Target, sulfhydryl light chain from oysters (Ostreidae), possibly a single domain: MSSSNTNPFGEQTYQLKDDMAADFSEAFEMYAKGRGFIHQDILKELLELVEQPMPEDEIKDIIETMCKGSSRLDLEAFLQIMTHKMRSTDPIEQLRDAFKEIDADGSGSIDRSELKEMMMSMMSNDYTEEEIDAMIDKADLDGDGEIDFEEFVAMMNDANP

Starting binder, a nanobody numbered sequentially along its chain: QVQLQESGGGLVQPGGSLRLSCAASGSTISGADVGWYRQAPGKQREPVAISNSGGIESYAEPVKGRFTISRDNAQNKVYLQMNSLKPEDTAVYYCWLLSLRRFLLSWGQGTQVTVSS

Computed backbone of the complex, before any changes:
Amino acid sequence: MSSSNTNPFGEQTYQLKDDMAADFSEAFEMYAKGRGFIHQDILKELLELVEQPMPEDEIKDIIETMCKGSSRLDLEAFLQIMTHKMRSTDPIEQLRDAFKEIDADGSGSIDRSELKEMMMSMMSNDYTEEEIDAMIDKADLDGDGEIDFEEFVAMMNDANP
Amino acid sequence: QVQLQESGGGLVQPGGSLRLSCAASGSTISGADVGWYRQAPGKQREPVAISNSGGIESYAEPVKGRFTISRDNAQNKVYLQMNSLKPEDTAVYYCWLLSLRRFLLSWGQGTQVTVSS
Repeated sequence: MSSSNTNPFGEQTYQLKDDMAADFSEAFEMYAKGRGFIHQDILKELLELVEQPMPEDEIKDIIETMCKGSSRLDLEAFLQIMTHKMRSTDPIEQLRDAFKEIDADGSGSIDRSELKEMMMSMMSNDYTEEEIDAMIDKADLDGDGEIDFEEFVAMMNDANP
Repeated sequence: QVQLQESGGGLVQPGGSLRLSCAASGSTISGADVGWYRQAPGKQREPVAISNSGGIESYAEPVKGRFTISRDNAQNKVYLQMNSLKPEDTAVYYCWLLSLRRFLLSWGQGTQVTVSS
């Protein structure tokens, strides 16, 4: 038997609680000083103030991916960064974000070729294409069947060597 | 097959401490992200702590300053030291192990922590 009747990774996603969002907003305003934004150079200090420090490399990546290179960050952008950061303590949210990027229509499922592309992207250094094909074949897929996120997580658990 | 087994839970008074252990078998924790999450009945799971493969530790806001994650790669174990416990910490605590490179995600069956006077 697996670990529980309820898969803890399949039904829930992390979101900022209202009191945390309020605390982060207050800290943001200390640096924005009524302007409605902060410069990206200040982000590191703000993260340290809220006790969520982040390496410089990660800060650069987040600015490029979430802020499209803007030198200014408004409150909404900061709260999105904090939501992303806080979700990093939950590995399933990292997997869910990757799954969402492939699920372009937001249906909550992907087909076999999309699944293969995701697995090749994640695992190509450790697995050959043939091994990935075998993992997908081993899953109980019916032709044009679709894989939802819970089934993908189950594949990872069941595929342990 | 990778398996994780938590232990160390129990009943404790507010302000008390517990140390949770998680024994991994079937794969090494070295080079993997390991961590803890918790879930109280009828509530959403909450992240608690992570020790990533590079040794960087991160904590959910409600437990910062009170909980400490650690790992012992040689014994293949993960720990959660929980101090200054509050009734709000009452939950089943699960350890987990993730390595995308190894296509590996596993979690344990959980250990109950109850903080009550």

The site is largely helical and rich in methionine. The binder's CDR3 lies against a nonpolar surface that includes target P91, I92, M119, M123, F152 and M156, while its framework meets target P8 and F9. All structures and effects described here are predictions, with no binding measurements behind them.

## Variant 1: I50V

Against the target, I50V is predicted to perform about as well as the starting design. In CDR2, I50 rests on target T89, whereas the shorter valine makes no steady contact. Framework contacts with target Q12, Y14 and E51 also lapse, apparently at little cost. Isoleucine stays.

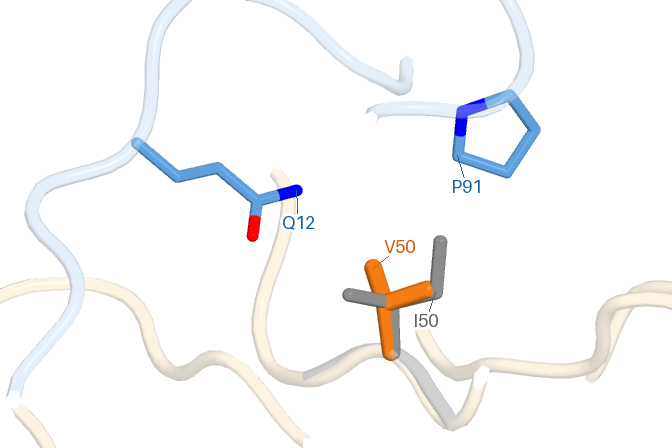
I50V with target Q12 and P91, the old binder overlaid on the new pose; in close-ups, old side chains are gray, new ones orange and target residues blue. These views use one predicted model apiece and draw its polar contacts as dashes; the text follows the consensus of the predictions, so the two can differ.

## Variant 2: F103V

The binder with F103V should bind less tightly than the starting design. The CDR3 phenylalanine sits among target M119, M123, Y127, M135, F152, M155, M156 and A159. Valine yields no reliable pose, probably because it is too short to fill this hydrophobic pocket.

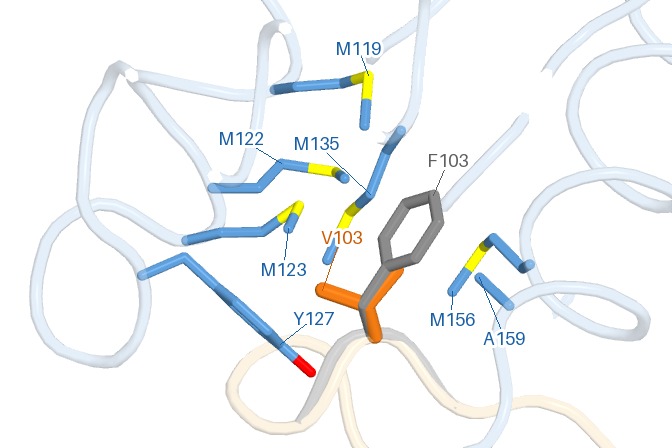
F103V overlaid on the earlier pose, with target M119, M123, Y127 and M156.

## Variant 3: L105H

Predicted binding is impaired by L105H. L105, also in CDR3, lies against target F9, I92 and M156, and with histidine the binder cannot be placed with confidence. These nonpolar neighbors likely offer little to the polar nitrogens of an imidazole ring.

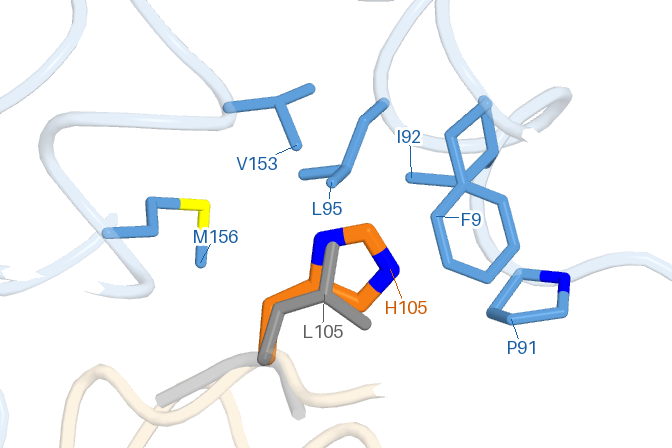
L105H overlaid on the earlier pose, with target F9, I92 and M156.

## Variant 4: F103Q

The F103Q variant is computed to perform worse than the starting design. Glutamine reaches farther than valine but again gives no dependable pose. Burying its amide among the target's methionines would presumably sacrifice hydrogen bonds to water without replacing them.

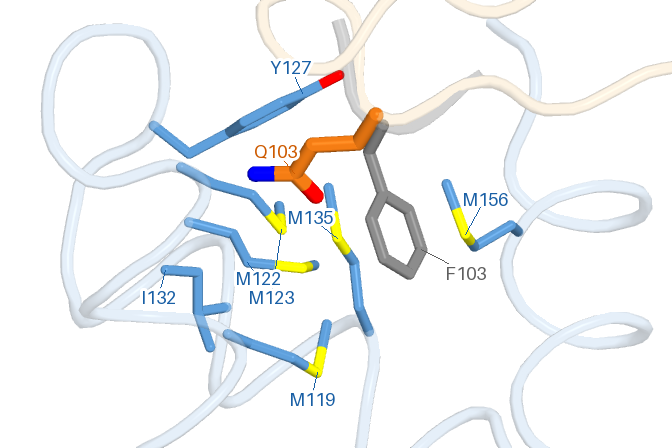
F103Q overlaid on the earlier pose, with target M119, M123 and M135.

## Variant 5: L105F

With L105F, the binder is expected to bind more tightly than the starting design. Phenylalanine keeps leucine's contacts with target F9, I92 and M156 and adds P91, L95 and V153, suggesting that the larger ring fills space that leucine leaves empty. Binder L100 now reaches target A98, while F103 loses target A159 and L104 loses target N160. This becomes the best design so far.

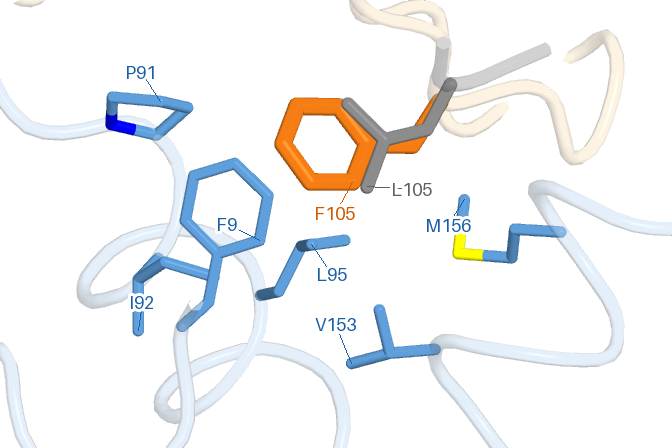
L105F with target F9, P91, I92, L95, V153 and M156.

## Variant 6: I56S

Modelled binding improves with I56S. The CDR2 isoleucine has no steady partner, but serine lies against target P55 and hydrogen-bonds to target E58 and K85. A small hydroxyl, able to donate and accept hydrogen bonds, seems well suited to this charged patch. Further hydrogen bonds join binder S58 to target K85, binder D33 to target Q94, and binder K64 to the backbone of target V50. S56 is carried forward with F105.

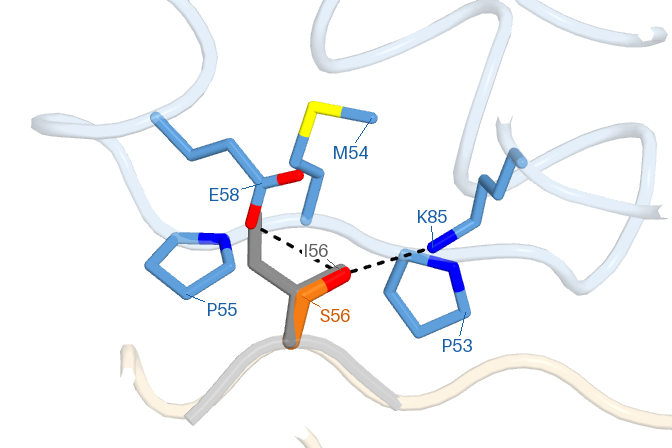
I56S with target P55, E58 and K85, the old binder overlaid on the new pose.

## Variant 7: F103Y

Against the target, F103Y is predicted to do far worse than the best design so far. Tyrosine adds only a hydroxyl to the ring held by target F152 and the surrounding methionines, yet the binding pose becomes uncertain. The pocket may lack either room or a hydrogen-bond partner for that group.

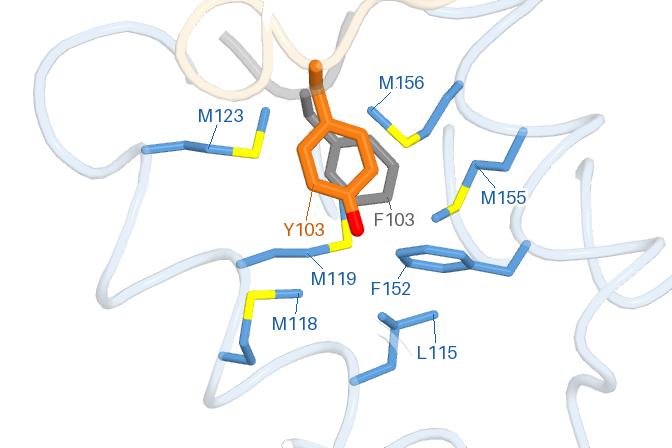
F103Y with target M119, M123, F152, M155 and M156.

## Variant 8: L98I

The L98I binder should bind more strongly than the best design so far. At this CDR3 position, leucine and isoleucine both touch target P91, Q94 and L95, so the contacts do not explain the gain. Branching nearer the backbone might steady the loop. I98 joins S56 and F105.

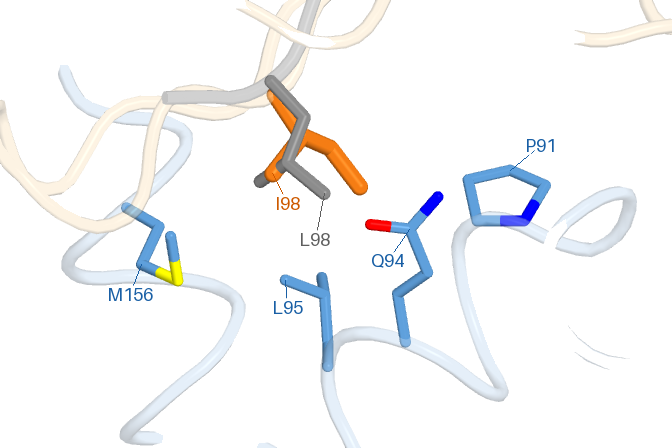
L98I with target P91, Q94 and L95.

## Variant 9: S58L, L100V and F105M

Predicted binding is greatly impaired by S58L, L100V and F105M together. In CDR2, S58 hydrogen-bonds to target K85, including its backbone, whereas leucine only grazes target T89. V100 keeps the contact with target A98. M105 retains target M156 but gives up P91, I92, L95 and V153 for F9, N157 and N160. The pose shifts, and binder N52 and S56 lose their bonds to target E58 and K85, respectively. Both loops are disturbed, and no single substitution can be blamed.

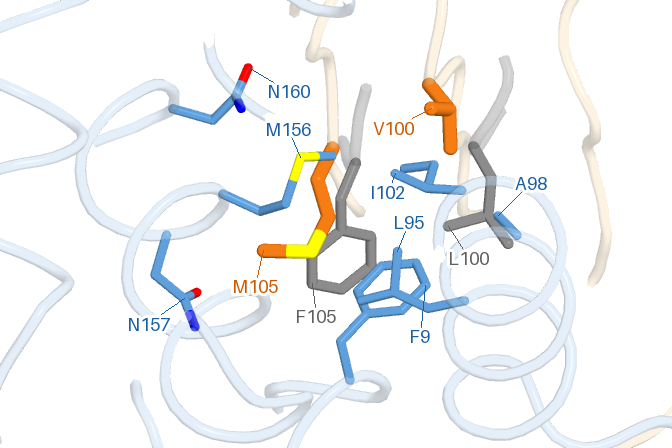
F105M and L100V with target F9, L95, A98, M156 and N160.

## Variant 10: S56L, S99N and R101P

The variant combining S56L, S99N and R101P is computed to perform far worse than the best design so far, and its placement is unreliable. Leucine cannot make the side-chain hydrogen bond from S56 to target K85. In CDR3, S99 only brushes target M156, and R101 only skims the region around target D126, but proline could distort the loop. These effects cannot be separated.

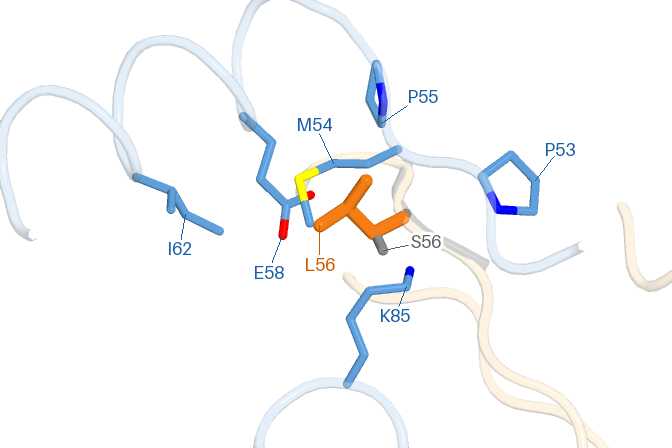
S56L overlaid on the earlier pose, with target P53, E58 and K85.

## Variant 11: S58N

With S58N, the binder is expected to bind much more weakly than the best design so far. Asparagine rests on target T89 instead of bonding to K85. Binder S56 and E57 also lose their bonds to target K85, and N52 its bond to target E58. New contacts with target F9 do not compensate. Polarity alone seems insufficient here, and serine's small size probably matters.

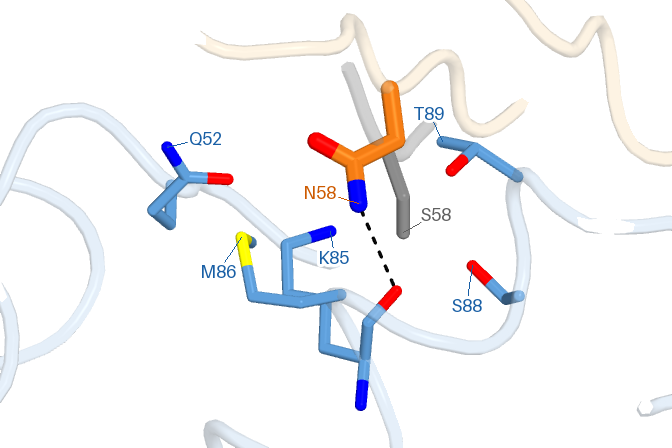
S58N with target K85, S88 and T89.

## Variant 12: S58H

Modelled binding falls sharply with S58H. Histidine gives up serine's bonds to target K85 and makes only glancing contact with T89. Binder N52 and S56 again lose hydrogen bonds, while the framework gains contacts with target F9 and K17. Leucine, asparagine and histidine are all larger than serine, which suggests that bulk here dislodges CDR2.

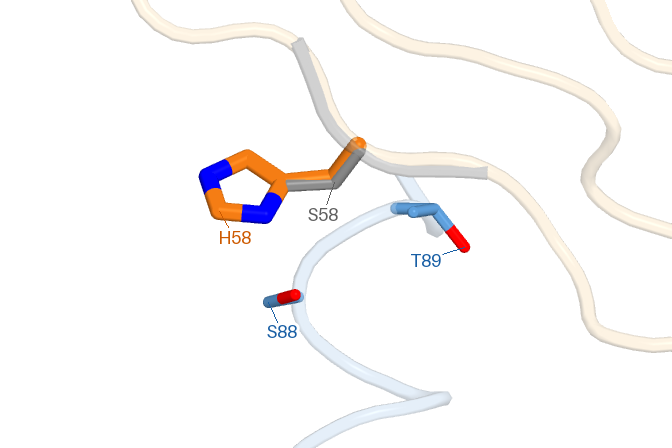
S58H with target S88 and T89, the old binder overlaid on the new pose.

## Variant 13: F105S

Against the target, F105S is predicted to fare far worse than the best design so far. F105 packs against target P91, I92, L95, V153 and M156, and its backbone hydrogen-bonds to that of M156. Serine produces no trustworthy pose, probably because it leaves this hydrophobic hollow unfilled.

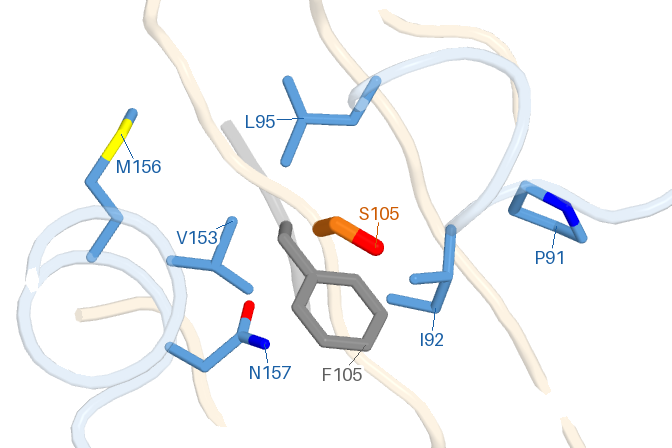
F105S with target P91, I92, L95, V153 and M156.

## Variant 14: G55K, L100I and F105D

The binder with G55K, L100I and F105D should bind far less tightly than the best design so far. No convincing pose emerges. Lysine adds bulk and charge where the CDR2 glycine just meets target P55 and E58, isoleucine changes the branching beside target A98, and aspartate replaces the ring in the hollow by target I92. Burying that acid is a plausible cause, though it is not tested alone.

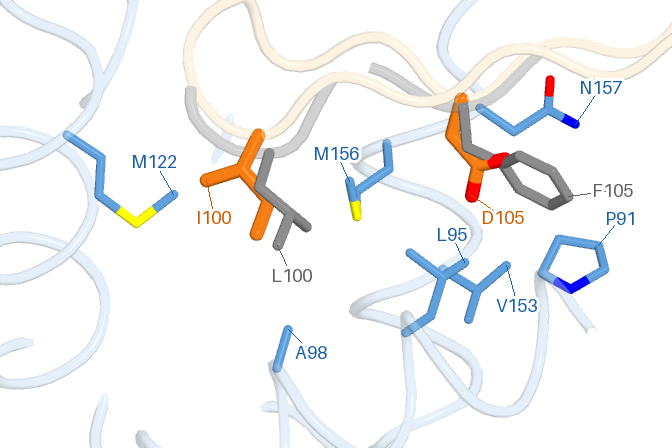
F105D and L100I overlaid on the earlier pose, with target L95, A98, V153 and M156.

## Variant 15: N52R

Predicted binding is severely impaired by N52R. The CDR2 asparagine hydrogen-bonds to target E58. Arginine might seem a natural partner for that acid, but it bonds to target S88 instead, and binder S56 loses its bond to target K85. Contacts with target F9 appear again, to no net benefit. The long, positive side chain may fit poorly so near K85.

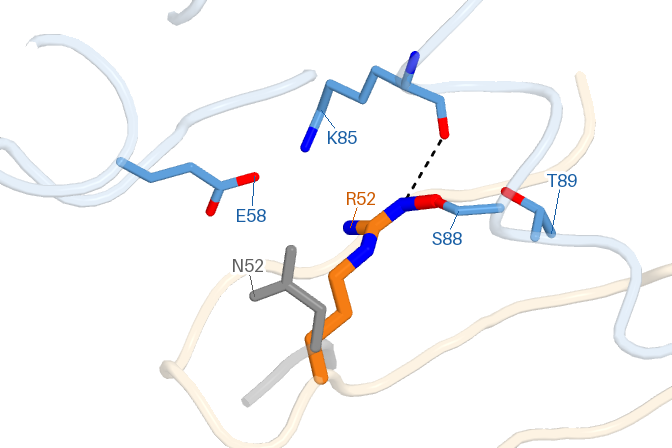
N52R with target E58, K85 and S88.

## Variant 16: L100F, F103M and L104A

The variant combining L100F, F103M and L104A is computed to outperform the best design so far. F100 keeps leucine's contact with target A98 and adds L95 and M156. M103 retains target M119, M123, F152 and M156 while losing M135 and M155. Unlike valine, glutamine or tyrosine, methionine is both long and free of strongly polar groups, which may explain why it is accommodated. Position 104 only brushes target M156, before and after. All three substitutions are kept, and the gain belongs to the set.

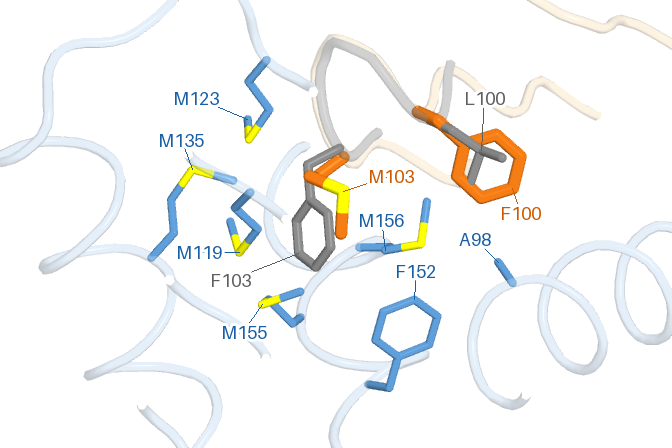
F103M and L100F with target A98, M119, M123, F152 and M156.

## The resulting design

The best design overall carries I56S, L98I, L100F, F103M, L104A and L105F. It is predicted to bind far better than the starting nanobody, with a confidently modelled interface.

Final sequence: QVQLQESGGGLVQPGGSLRLSCAASGSTISGADVGWYRQAPGKQREPVAISNSGGSESYAEPVKGRFTISRDNAQNKVYLQMNSLKPEDTAVYYCWLISFRRMAFSWGQGTQVTVSS

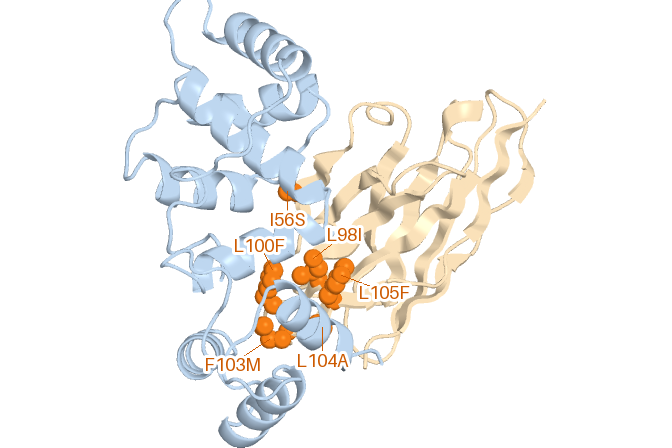
The final complex, with the target pale blue, the binder pale orange and the substituted side chains as orange spheres.

## What this target wants

The predictions favor a hydrophobic CDR3 paired with a compact, polar CDR2. Binder position 105 does best with phenylalanine against target P91, I92, L95, V153 and M156. Position 103 calls for a sizable nonpolar side chain in the methionine pocket: phenylalanine, or methionine when accompanied by F100 and A104. Isoleucine is preferred to leucine at 98. In CDR2, N52, S56 and S58 supply the hydrogen bonds to target E58 and K85.

The predictions disfavor small or polar side chains at 103 and 105, even tyrosine at 103, as well as arginine at 52 and the larger replacements tried for S58. New contacts with target F9 appear to be a poor trade for the CDR2 hydrogen bonds.